A surface that mixes opposite charges with nonpolar side chains asks a binder to pair the charges and cover the hydrocarbon at the same time. The site on the Veg protein of Bacillota posed this problem: a helix bearing lysines and carboxylates lay beside strands of mixed polar and aliphatic character. The binder was an antibody Fv.

Target sequence: MLEKNNLAKIRKNVEDCVGKKVILKANKGRKKTTIREGILEEAYPSLFVVRISNQFDSVRRVSYTYSDILTETVEVTICDDQERQTKIS

Starting design: VH: QITLKESGPTLVKPTQTLTLTCTFSGFSLSNTLYRESWIRQPPGKALEWLASIADTGRVYNNPSLKSRLTVTKDTSKNQVVLTMTNMDPVDTATYYCARELIKTALEDYFAIWGQGTLVTVSS VL: DIQMTQSPSSLSTSVGDRVTITCRASQDIGNSLAWYQQKPGKAPKLLIYAASTLQSGVASRFSGSGSGTDFTFTISSLQPEDVATYFCQQDLDFPYTFGQGTKLEIK

The predicted pose of the binder on its target:
Amino acid sequence: MLEKNNLAKIRKNVEDCVGKKVILKANKGRKKTTIREGILEEAYPSLFVVRISNQFDSVRRVSYTYSDILTETVEVTICDDQERQTKIS
Amino acid sequence: QITLKESGPTLVKPTQTLTLTCTFSGFSLSNTLYRESWIRQPPGKALEWLASIADTGRVYNNPSLKSRLTVTKDTSKNQVVLTMTNMDPVDTATYYCARELIKTALEDYFAIWGQGTLVTVSS
Amino acid sequence: DIQMTQSPSSLSTSVGDRVTITCRASQDIGNSLAWYQQKPGKAPKLLIYAASTLQSGVASRFSGSGSGTDFTFTISSLQPEDVATYFCQQDLDFPYTFGQGTKLEIK
């Protein structure tokens, strides 16, 4: 019950940030963290999509669940023009 | 601290469009996520949430009023503007702007309110 | 839409009495509930958020409890300045919804 309600609130916070530049930090147990930058493209009922462009002008999309944020499997940070960074949780 | 103040006409005629401005002053150093909201209260009745706009610009509208509401934000002027079309006497209410602070979803909800402005809709 | 139902609609009691106001949500909202005080001609003032967390600067005689669908707001010892209307509000999901209010008076 509380976990389900926390996911609903995380979804609202992710929806706020659709269209914004984000930093994705993936935490995979003992493996090193990976850091990627992209645009938060869409927030769907069960998952959200981040669009990552590479130097070859190709577009790559990755998706995560809101549970991934809750469990800190991925940390999503929005970036604004004033170098301020806000973690979505 | 941040303060909020509503401004706009206090009397409109039926069918006219209401435009209200929420001006905020003060400064928040930490950029928590937040939403600015419009909430109204008819005399002697319950509060009714109308709309919210996130600091990112995303808008959420009360579905019962969605076709009548437009909310915009001008960050350079520290303003949020509500436009509500086709006003009717039943829309007579005190209109508030309020700030919902969302630093990790647990800190404060509507913790900061403007003083409110009474809008009377009458011919 | 999540409906919020408050009880009682009005209450008259004496200074020093314990006051209890209840709020029921039409579906499980976890702890996503706030309590506000509103005096005549004034904007609402947030007292309690997350069902039981006291807002900074709010007197300790105010408290909240509950989760899920049933919530309780308590004033441990009523003071003269507590004469007001009290509202609950759910913030789990849009549209945000408010209880109809409880008008509190002193005998």

Binder residues are marked HC (heavy chain) or LC (light chain), and unmarked residues belong to the target. Numbering runs sequentially along each chain rather than by an antibody scheme. All structures and outcomes were computed, and none was measured in a laboratory.

## Variant 1: CDR-H1 and CDR-H2

The HC Thr32Ile/Ala54Ser variant was set against the starting design, and its predicted binding was superior. HC Thr32 had made no persistent contact, whereas isoleucine lay against Ile78, Asp80, Arg84, Gln85 and Thr86. HC Ser54 rested on Asp16, as alanine had. The added nonpolar packing was a plausible cause, although neither mutation was tested alone. Both were carried forward in the running best.

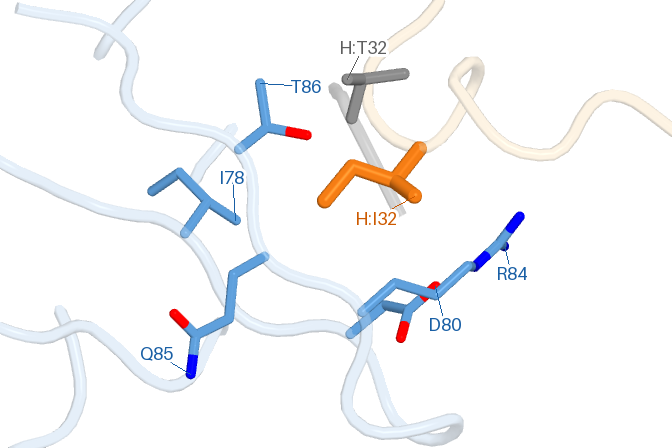
HC Thr32Ile near Ile78, Asp80, Arg84, Gln85 and Thr86, with the old side chain gray, the new one orange and target residues blue. Here and below, any dashes link polar atoms that lie close in one sampled model; some don't hold up in repeat predictions, and the text doesn't count them.

## Variant 2: CDR-H2 and CDR-H3

In the HC Tyr60Phe/Asp108Arg variant, predicted recognition of the target was far poorer than in the running best. HC Tyr60 had hydrogen-bonded to Asp16, and HC Asp108 had formed salt bridges with Lys9 and Lys12. The new complex could not be modelled reliably. Removing the hydroxyl, bringing a positive charge toward the lysines, or both may have been responsible.

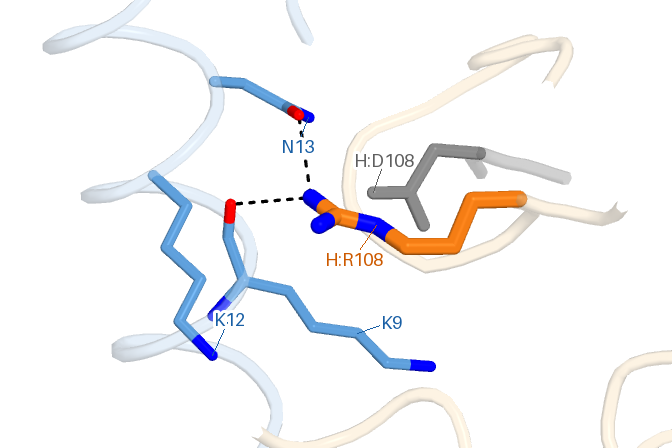
HC Asp108Arg with target Lys9, Lys12 and Asn13.

## Variant 3: CDR-L3

For the LC Tyr96Gln variant, the predicted affinity improved. Tyrosine had hydrogen-bonded to Lys12, while glutamine found no lasting partner, so the local contacts did not explain the gain. It may have been indirect: HC Ala105 now met Ile88, LC Leu92 met Leu2, and the LC Asp91 backbone bonded to Lys9. The mutation was kept.

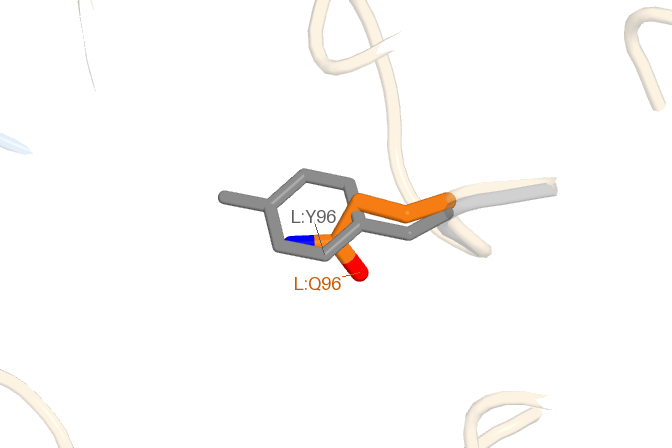
LC Tyr96Gln, with no target residue near enough to be drawn.

## Variant 4: CDR-H1 and CDR-H3

The HC Leu33Ile/Ala105Thr variant, set against the running best, was predicted to be a much weaker binder. HC Ile33 kept leucine's contact with Cys17 and added Ile78. HC Thr105 preserved alanine's packing against Ile10 and Ile88 and its backbone hydrogen bonds, while also pressing on Asn13. These contacts did not account for the loss, though either β-branched side chain might have fitted with strain.

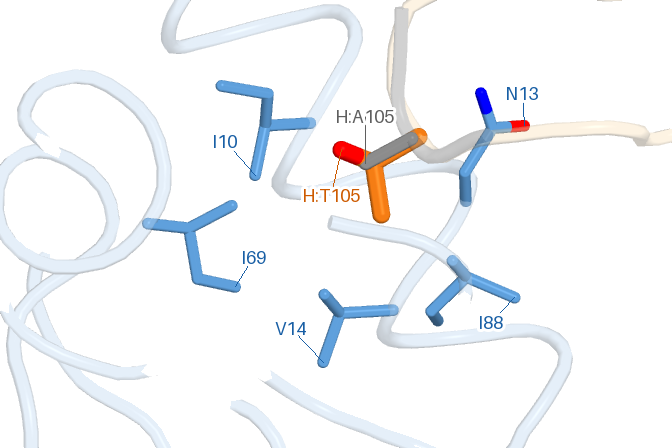
HC Ala105Thr among target Ile10, Asn13, Val14, Ile69 and Ile88.

## Variant 5: CDR-H1 and CDR-H3

The HC Ser28Gly/Leu106Met variant was compared with the running best, and its computed binding was far inferior. The HC Ser28 backbone had bonded to Arg84, while HC Leu106 had covered Asn6 and Ile10 and bonded to Lys9 through its backbone. No dependable structure emerged. Glycine loosens a backbone and methionine is more flexible than leucine, so either could have unsettled its loop.

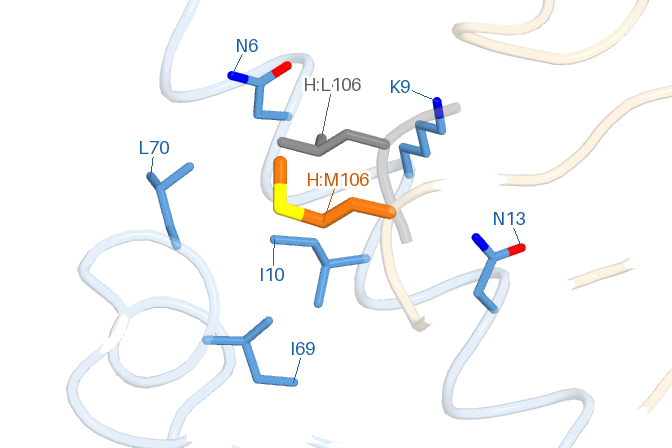
HC Leu106Met with target residues including Asn6, Lys9 and Ile10.

## Variant 6: CDR-H2 and CDR-L1

In the HC Arg58Ser/LC Gly30Ala variant, modelled recognition was much poorer than in the running best. HC Arg58 had lain against Glu15, and LC Gly30 had only grazed Leu2. The variant's placement was uncertain. Serine would lack both the reach and the positive charge that suited Glu15, but an effect of the alanine could not be excluded.

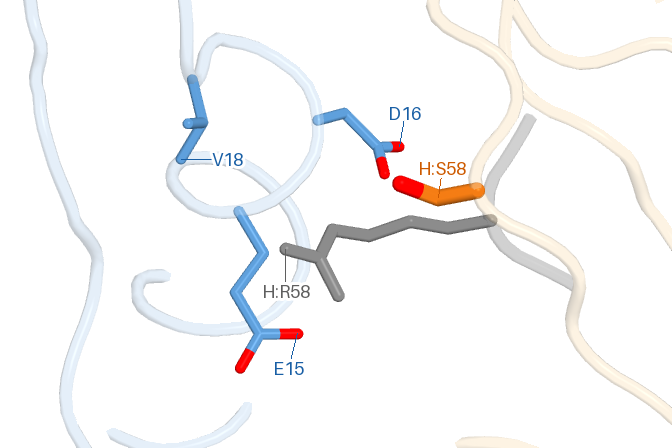
HC Arg58Ser beside target Glu15, Asp16 and Val18.

## Variant 7: CDR-H1 and CDR-H2

For the HC Ile32Leu/Arg58Tyr variant, the predicted affinity declined steeply. HC Ile32 had fitted against Arg84, Gln85 and Thr86, and HC Arg58 against Glu15; the new contacts could not be trusted. Leucine keeps isoleucine's size but moves its branch, and tyrosine removes a charge, so shape, electrostatics or both may have suffered.

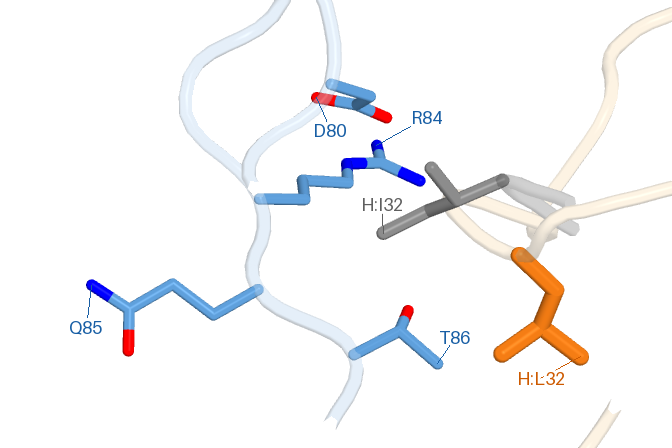
HC Ile32Leu with target Asp80, Arg84, Gln85 and Thr86.

## Variant 8: CDR-H1 and CDR-L1

The HC Arg35Phe/LC Gly30Met variant was predicted to be a far weaker binder than the running best. HC Arg35 had hydrogen-bonded to Asn13 and formed a salt bridge with Asp16, neither of which a phenyl ring can do. Methionine added bulk where LC Gly30 had brushed Leu2. Without a credible model of the complex, both remained possible causes.

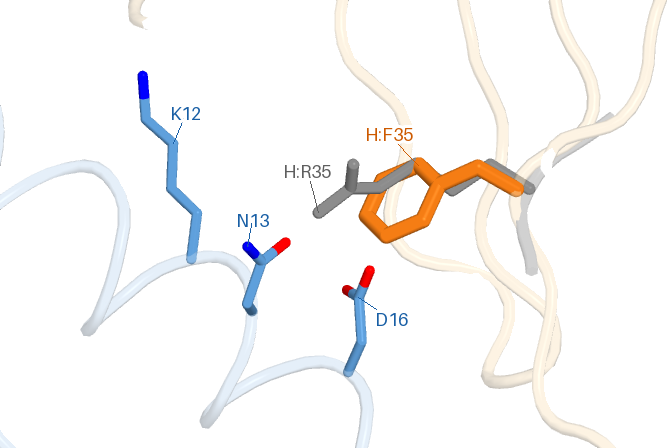
HC Arg35Phe, overlaid on the earlier complex, near target Lys12, Asn13 and Asp16.

## Variant 9: CDR-H2 and CDR-L1

The HC Tyr60Arg/LC Gly30Ser variant was set against the running best, and its predicted binding was superior. HC Tyr60 had hydrogen-bonded to Asp16 and the Lys12 backbone. Arginine kept the backbone bond and formed salt bridges with Glu15 and Asp16, a natural match for adjacent carboxylates. LC Ser30 replaced glycine's faint contact with Leu2 by a hydrogen bond to Asn6. Either change could have helped, and both were retained.

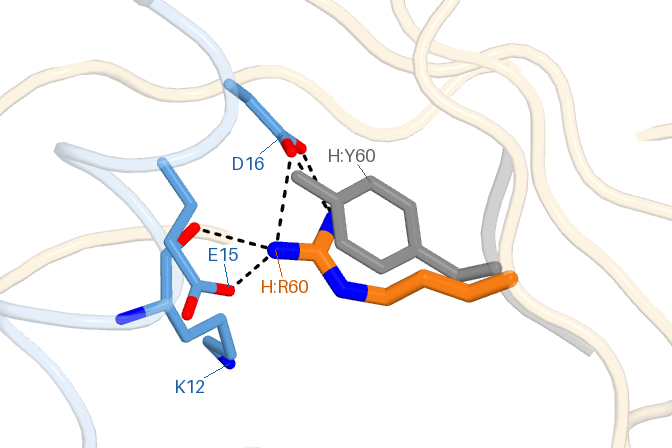
HC Tyr60Arg with target Lys12, Glu15 and Asp16.

## Variant 10: CDR-H3

In the HC Ile102Pro variant, predicted recognition was far poorer than in the running best. Isoleucine had rested on Asn13, whereas proline held no stable contact. In CDR-H1, HC Leu33 also lost its packing against Cys17, Lys20 and Ile78, although the HC Ile32 backbone gained a bond to Lys20. Proline's constrained backbone probably disturbed the fit beyond its own loop.

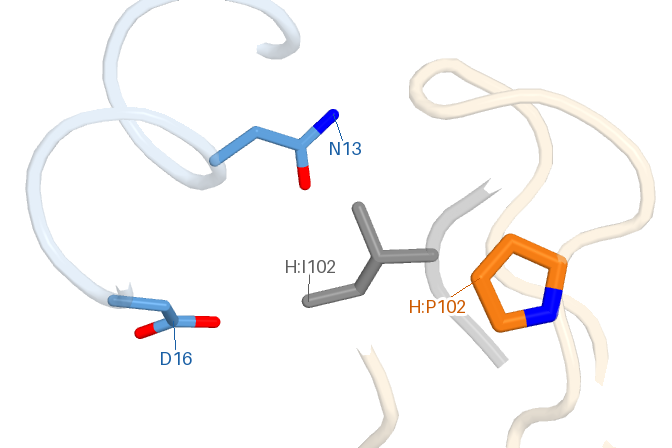
HC Ile102Pro near target Asn13 and Asp16.

## Variant 11: CDR-H1 and CDR-L3

For the HC Arg35Tyr/LC Leu92Val variant, the computed affinity declined sharply. Despite lying near the positive charge of Lys12, HC Arg35 had bonded to that residue's backbone, to Asn13 and to Asp16. LC Leu92 had leaned on Asn5. The variant could not be positioned with confidence. An aromatic replacement again removed the charge facing Asp16, a likely cost, though the shorter valine may have contributed.

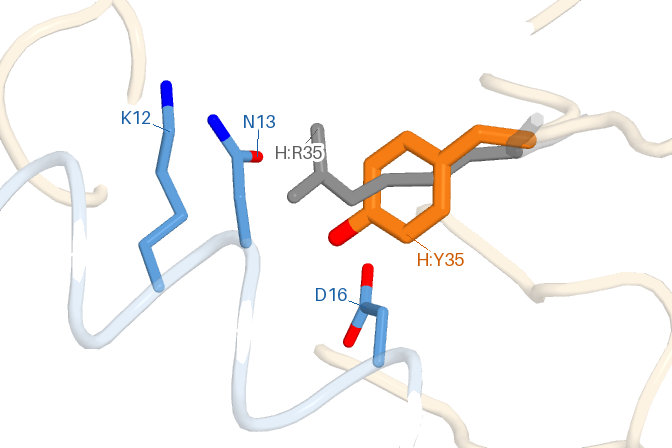
HC Arg35Tyr, overlaid on the earlier complex, with target Lys12, Asn13 and Asp16.

## Variant 12: CDR-H1 and CDR-H2

The HC Ile32Thr/Ser54Leu variant, set against the running best, was a much weaker binder in the prediction. HC Ile32 had covered Ile78, Cys79, Asp80, Arg84 and Thr86, and HC Ser54 had sat against Asp16. The new arrangement was unresolved. Returning to threonine presumably gave up packing, while leucine may have crowded a carboxylate that had accommodated alanine and serine.

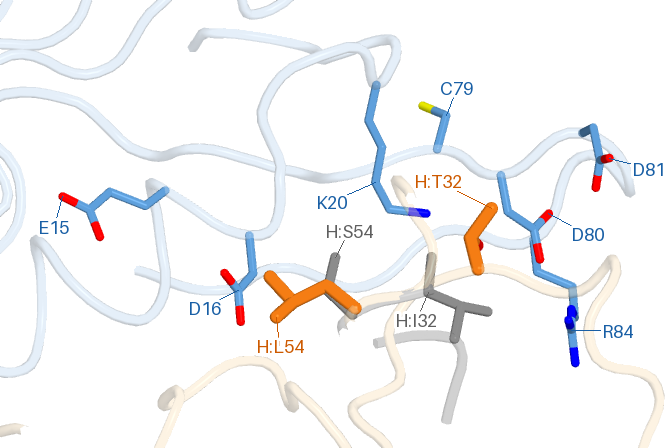
HC Ile32Thr/Ser54Leu, overlaid on the earlier complex, with target residues including Asp16, Cys79, Asp80 and Arg84.

## Variant 13: CDR-H3

The HC Lys103Gln/Thr104Tyr/Asp108His variant was compared with the running best, and its modelled binding was far inferior. HC Lys103 had skimmed Thr86 and Lys87, HC Thr104 had contacted Ile88, and HC Asp108 had engaged Lys9, Lys12 and Asn13. The new rings may have been too bulky, but with three mutations and no reliable structure, the cause could not be assigned.

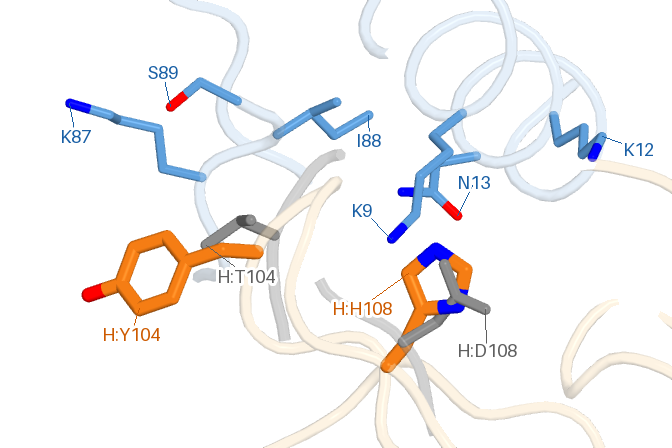
HC Thr104Tyr/Asp108His with target residues including Lys9, Lys12, Asn13 and Ile88.

## Variant 14: CDR-H1 and CDR-L3

In the HC Leu29Val/LC Leu92Ile variant, predicted recognition was about equal to that of the running best. HC Val29 only brushed Arg84, losing leucine's backbone hydrogen bond, while LC Ile92 kept the contact with Asn5 and added Lys9. Small gains and losses apparently balanced, and neither mutation was kept.

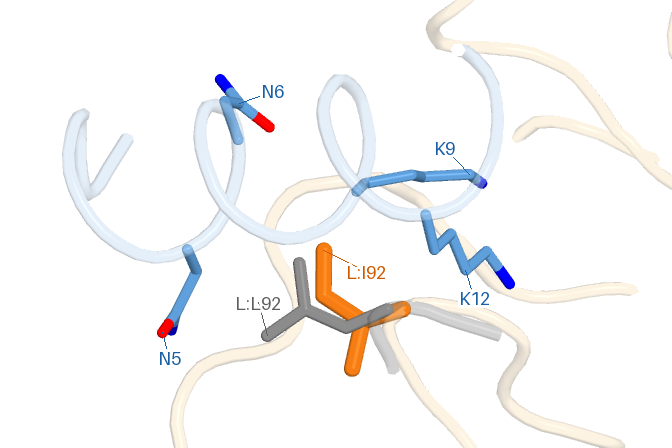
LC Leu92Ile near target Asn5, Asn6, Lys9 and Lys12.

## Variant 15: CDR-H1 and CDR-L3

For the HC Leu29Pro/LC Asp93Leu/LC Gln96Tyr variant, the predicted affinity improved. HC Pro29 preserved the backbone bond to Arg84 and may have stiffened its loop. LC Asp93 had lightly touched Ala8 and Lys12, and leucine grazed only Ala8. Restored LC Tyr96 regained the hydrogen bond to Lys12 that glutamine lacked, and CDR-L1 gained contacts with Met1 and Leu2. All three mutations were carried forward. None could be credited alone, especially as removing the same tyrosine had earlier been favorable.

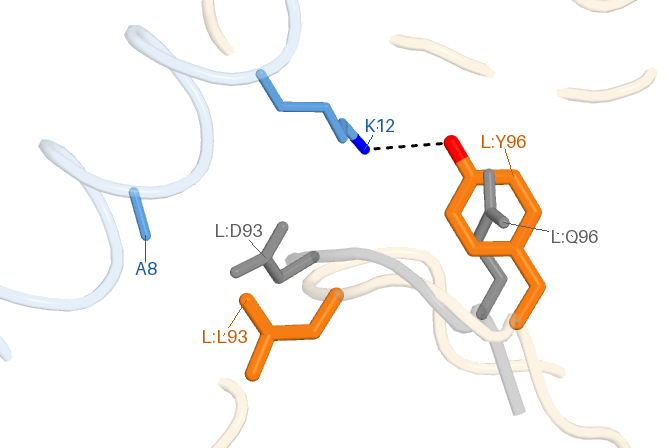
LC Asp93Leu/Gln96Tyr with target Ala8 and Lys12.

## Variant 16: CDR-H1 and CDR-H2

The HC Arg35Lys/Arg58Lys variant was predicted to be a weaker binder than the running best. HC Lys35 kept the salt bridge to Asp16 but lost arginine's hydrogen bond to Asn13 and its packing against Lys12. HC Lys58 still lay on Glu15. Because charge was conserved, the result suggested that the broad, hydrogen-bonding guanidinium group mattered at one or both positions.

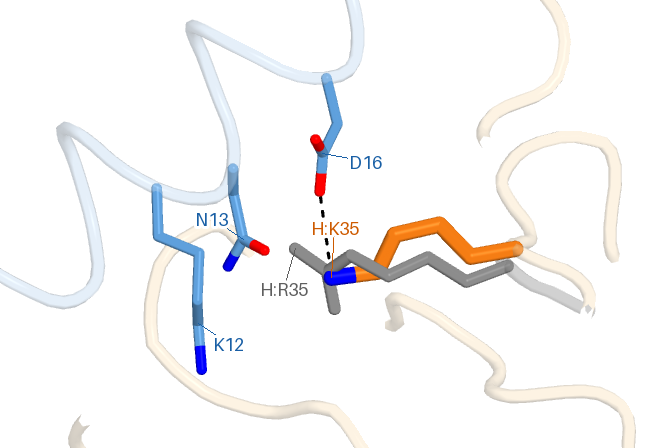
HC Arg35Lys beside target Lys12, Asn13 and Asp16.

## Variant 17: CDR-H1 and CDR-H3

The HC Asn31Thr/Asp108Ser variant was set against the running best, and its predicted binding was nearly indistinguishable. HC Thr31 lost a marginal contact with Arg84, and HC Ser108 gave up the salt bridges to Lys9 and Lys12 and the bond to Asn13. Those ion pairs may have barely repaid their desolvation, or new backbone bonds from HC Leu106 and LC Leu92 to the same lysines may have compensated. The mutations were not retained.

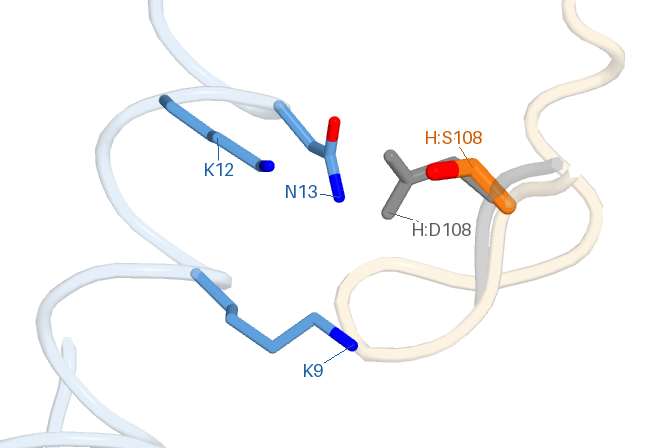
HC Asp108Ser with target Lys9, Lys12 and Asn13.

## The resulting design

Variant 15 was the best overall and was predicted to bind far better than the starting design. It differed by HC Leu29Pro/Thr32Ile/Ala54Ser/Tyr60Arg and LC Gly30Ser/Asp93Leu, and its interface was modelled with confidence.

Final design: VH: QITLKESGPTLVKPTQTLTLTCTFSGFSPSNILYRESWIRQPPGKALEWLASISDTGRVRNNPSLKSRLTVTKDTSKNQVVLTMTNMDPVDTATYYCARELIKTALEDYFAIWGQGTLVTVSS VL: DIQMTQSPSSLSTSVGDRVTITCRASQDISNSLAWYQQKPGKAPKLLIYAASTLQSGVASRFSGSGSGTDFTFTISSLQPEDVATYFCQQDLLFPYTFGQGTKLEIK

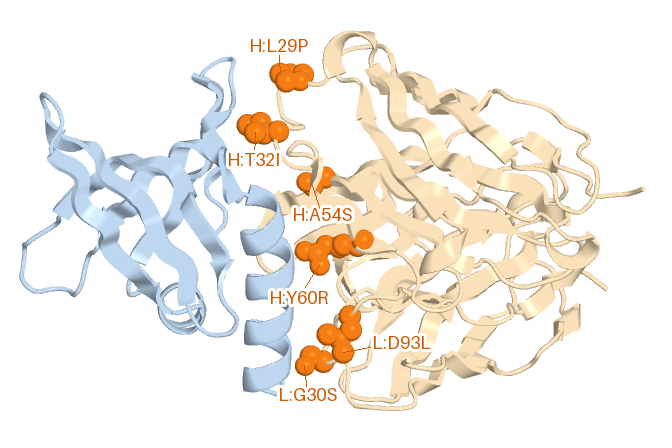
The final complex, with the target pale blue, the binder pale orange and side chains that differ from the start as orange spheres.

The predictions favored a binder that matched the charges along the target helix. Arginines at HC 35, 58 and 60 faced Glu15 and Asp16, while LC Ser32, LC Asp91 and LC Phe94 met Lys9 and Lys12. Aliphatic side chains supplied packing: HC Ile32 on the strands around Arg84, HC Leu33 on Cys17, HC Ile102 on Asn13, and HC Ala105 and HC Leu106 on Ile10. The favored designs also had small residues at HC 54 and LC 30.

The clearest change to avoid was proline at HC 102, which was tested alone. Evidence from combined mutations argued against aromatics at HC 35, replacing HC Arg58, added bulk at HC 54 or HC 105, and arginine or histidine at HC 108, where serine was tolerated. Even conservative exchanges accompanied predicted losses, suggesting that this site selected for side-chain shape as well as charge.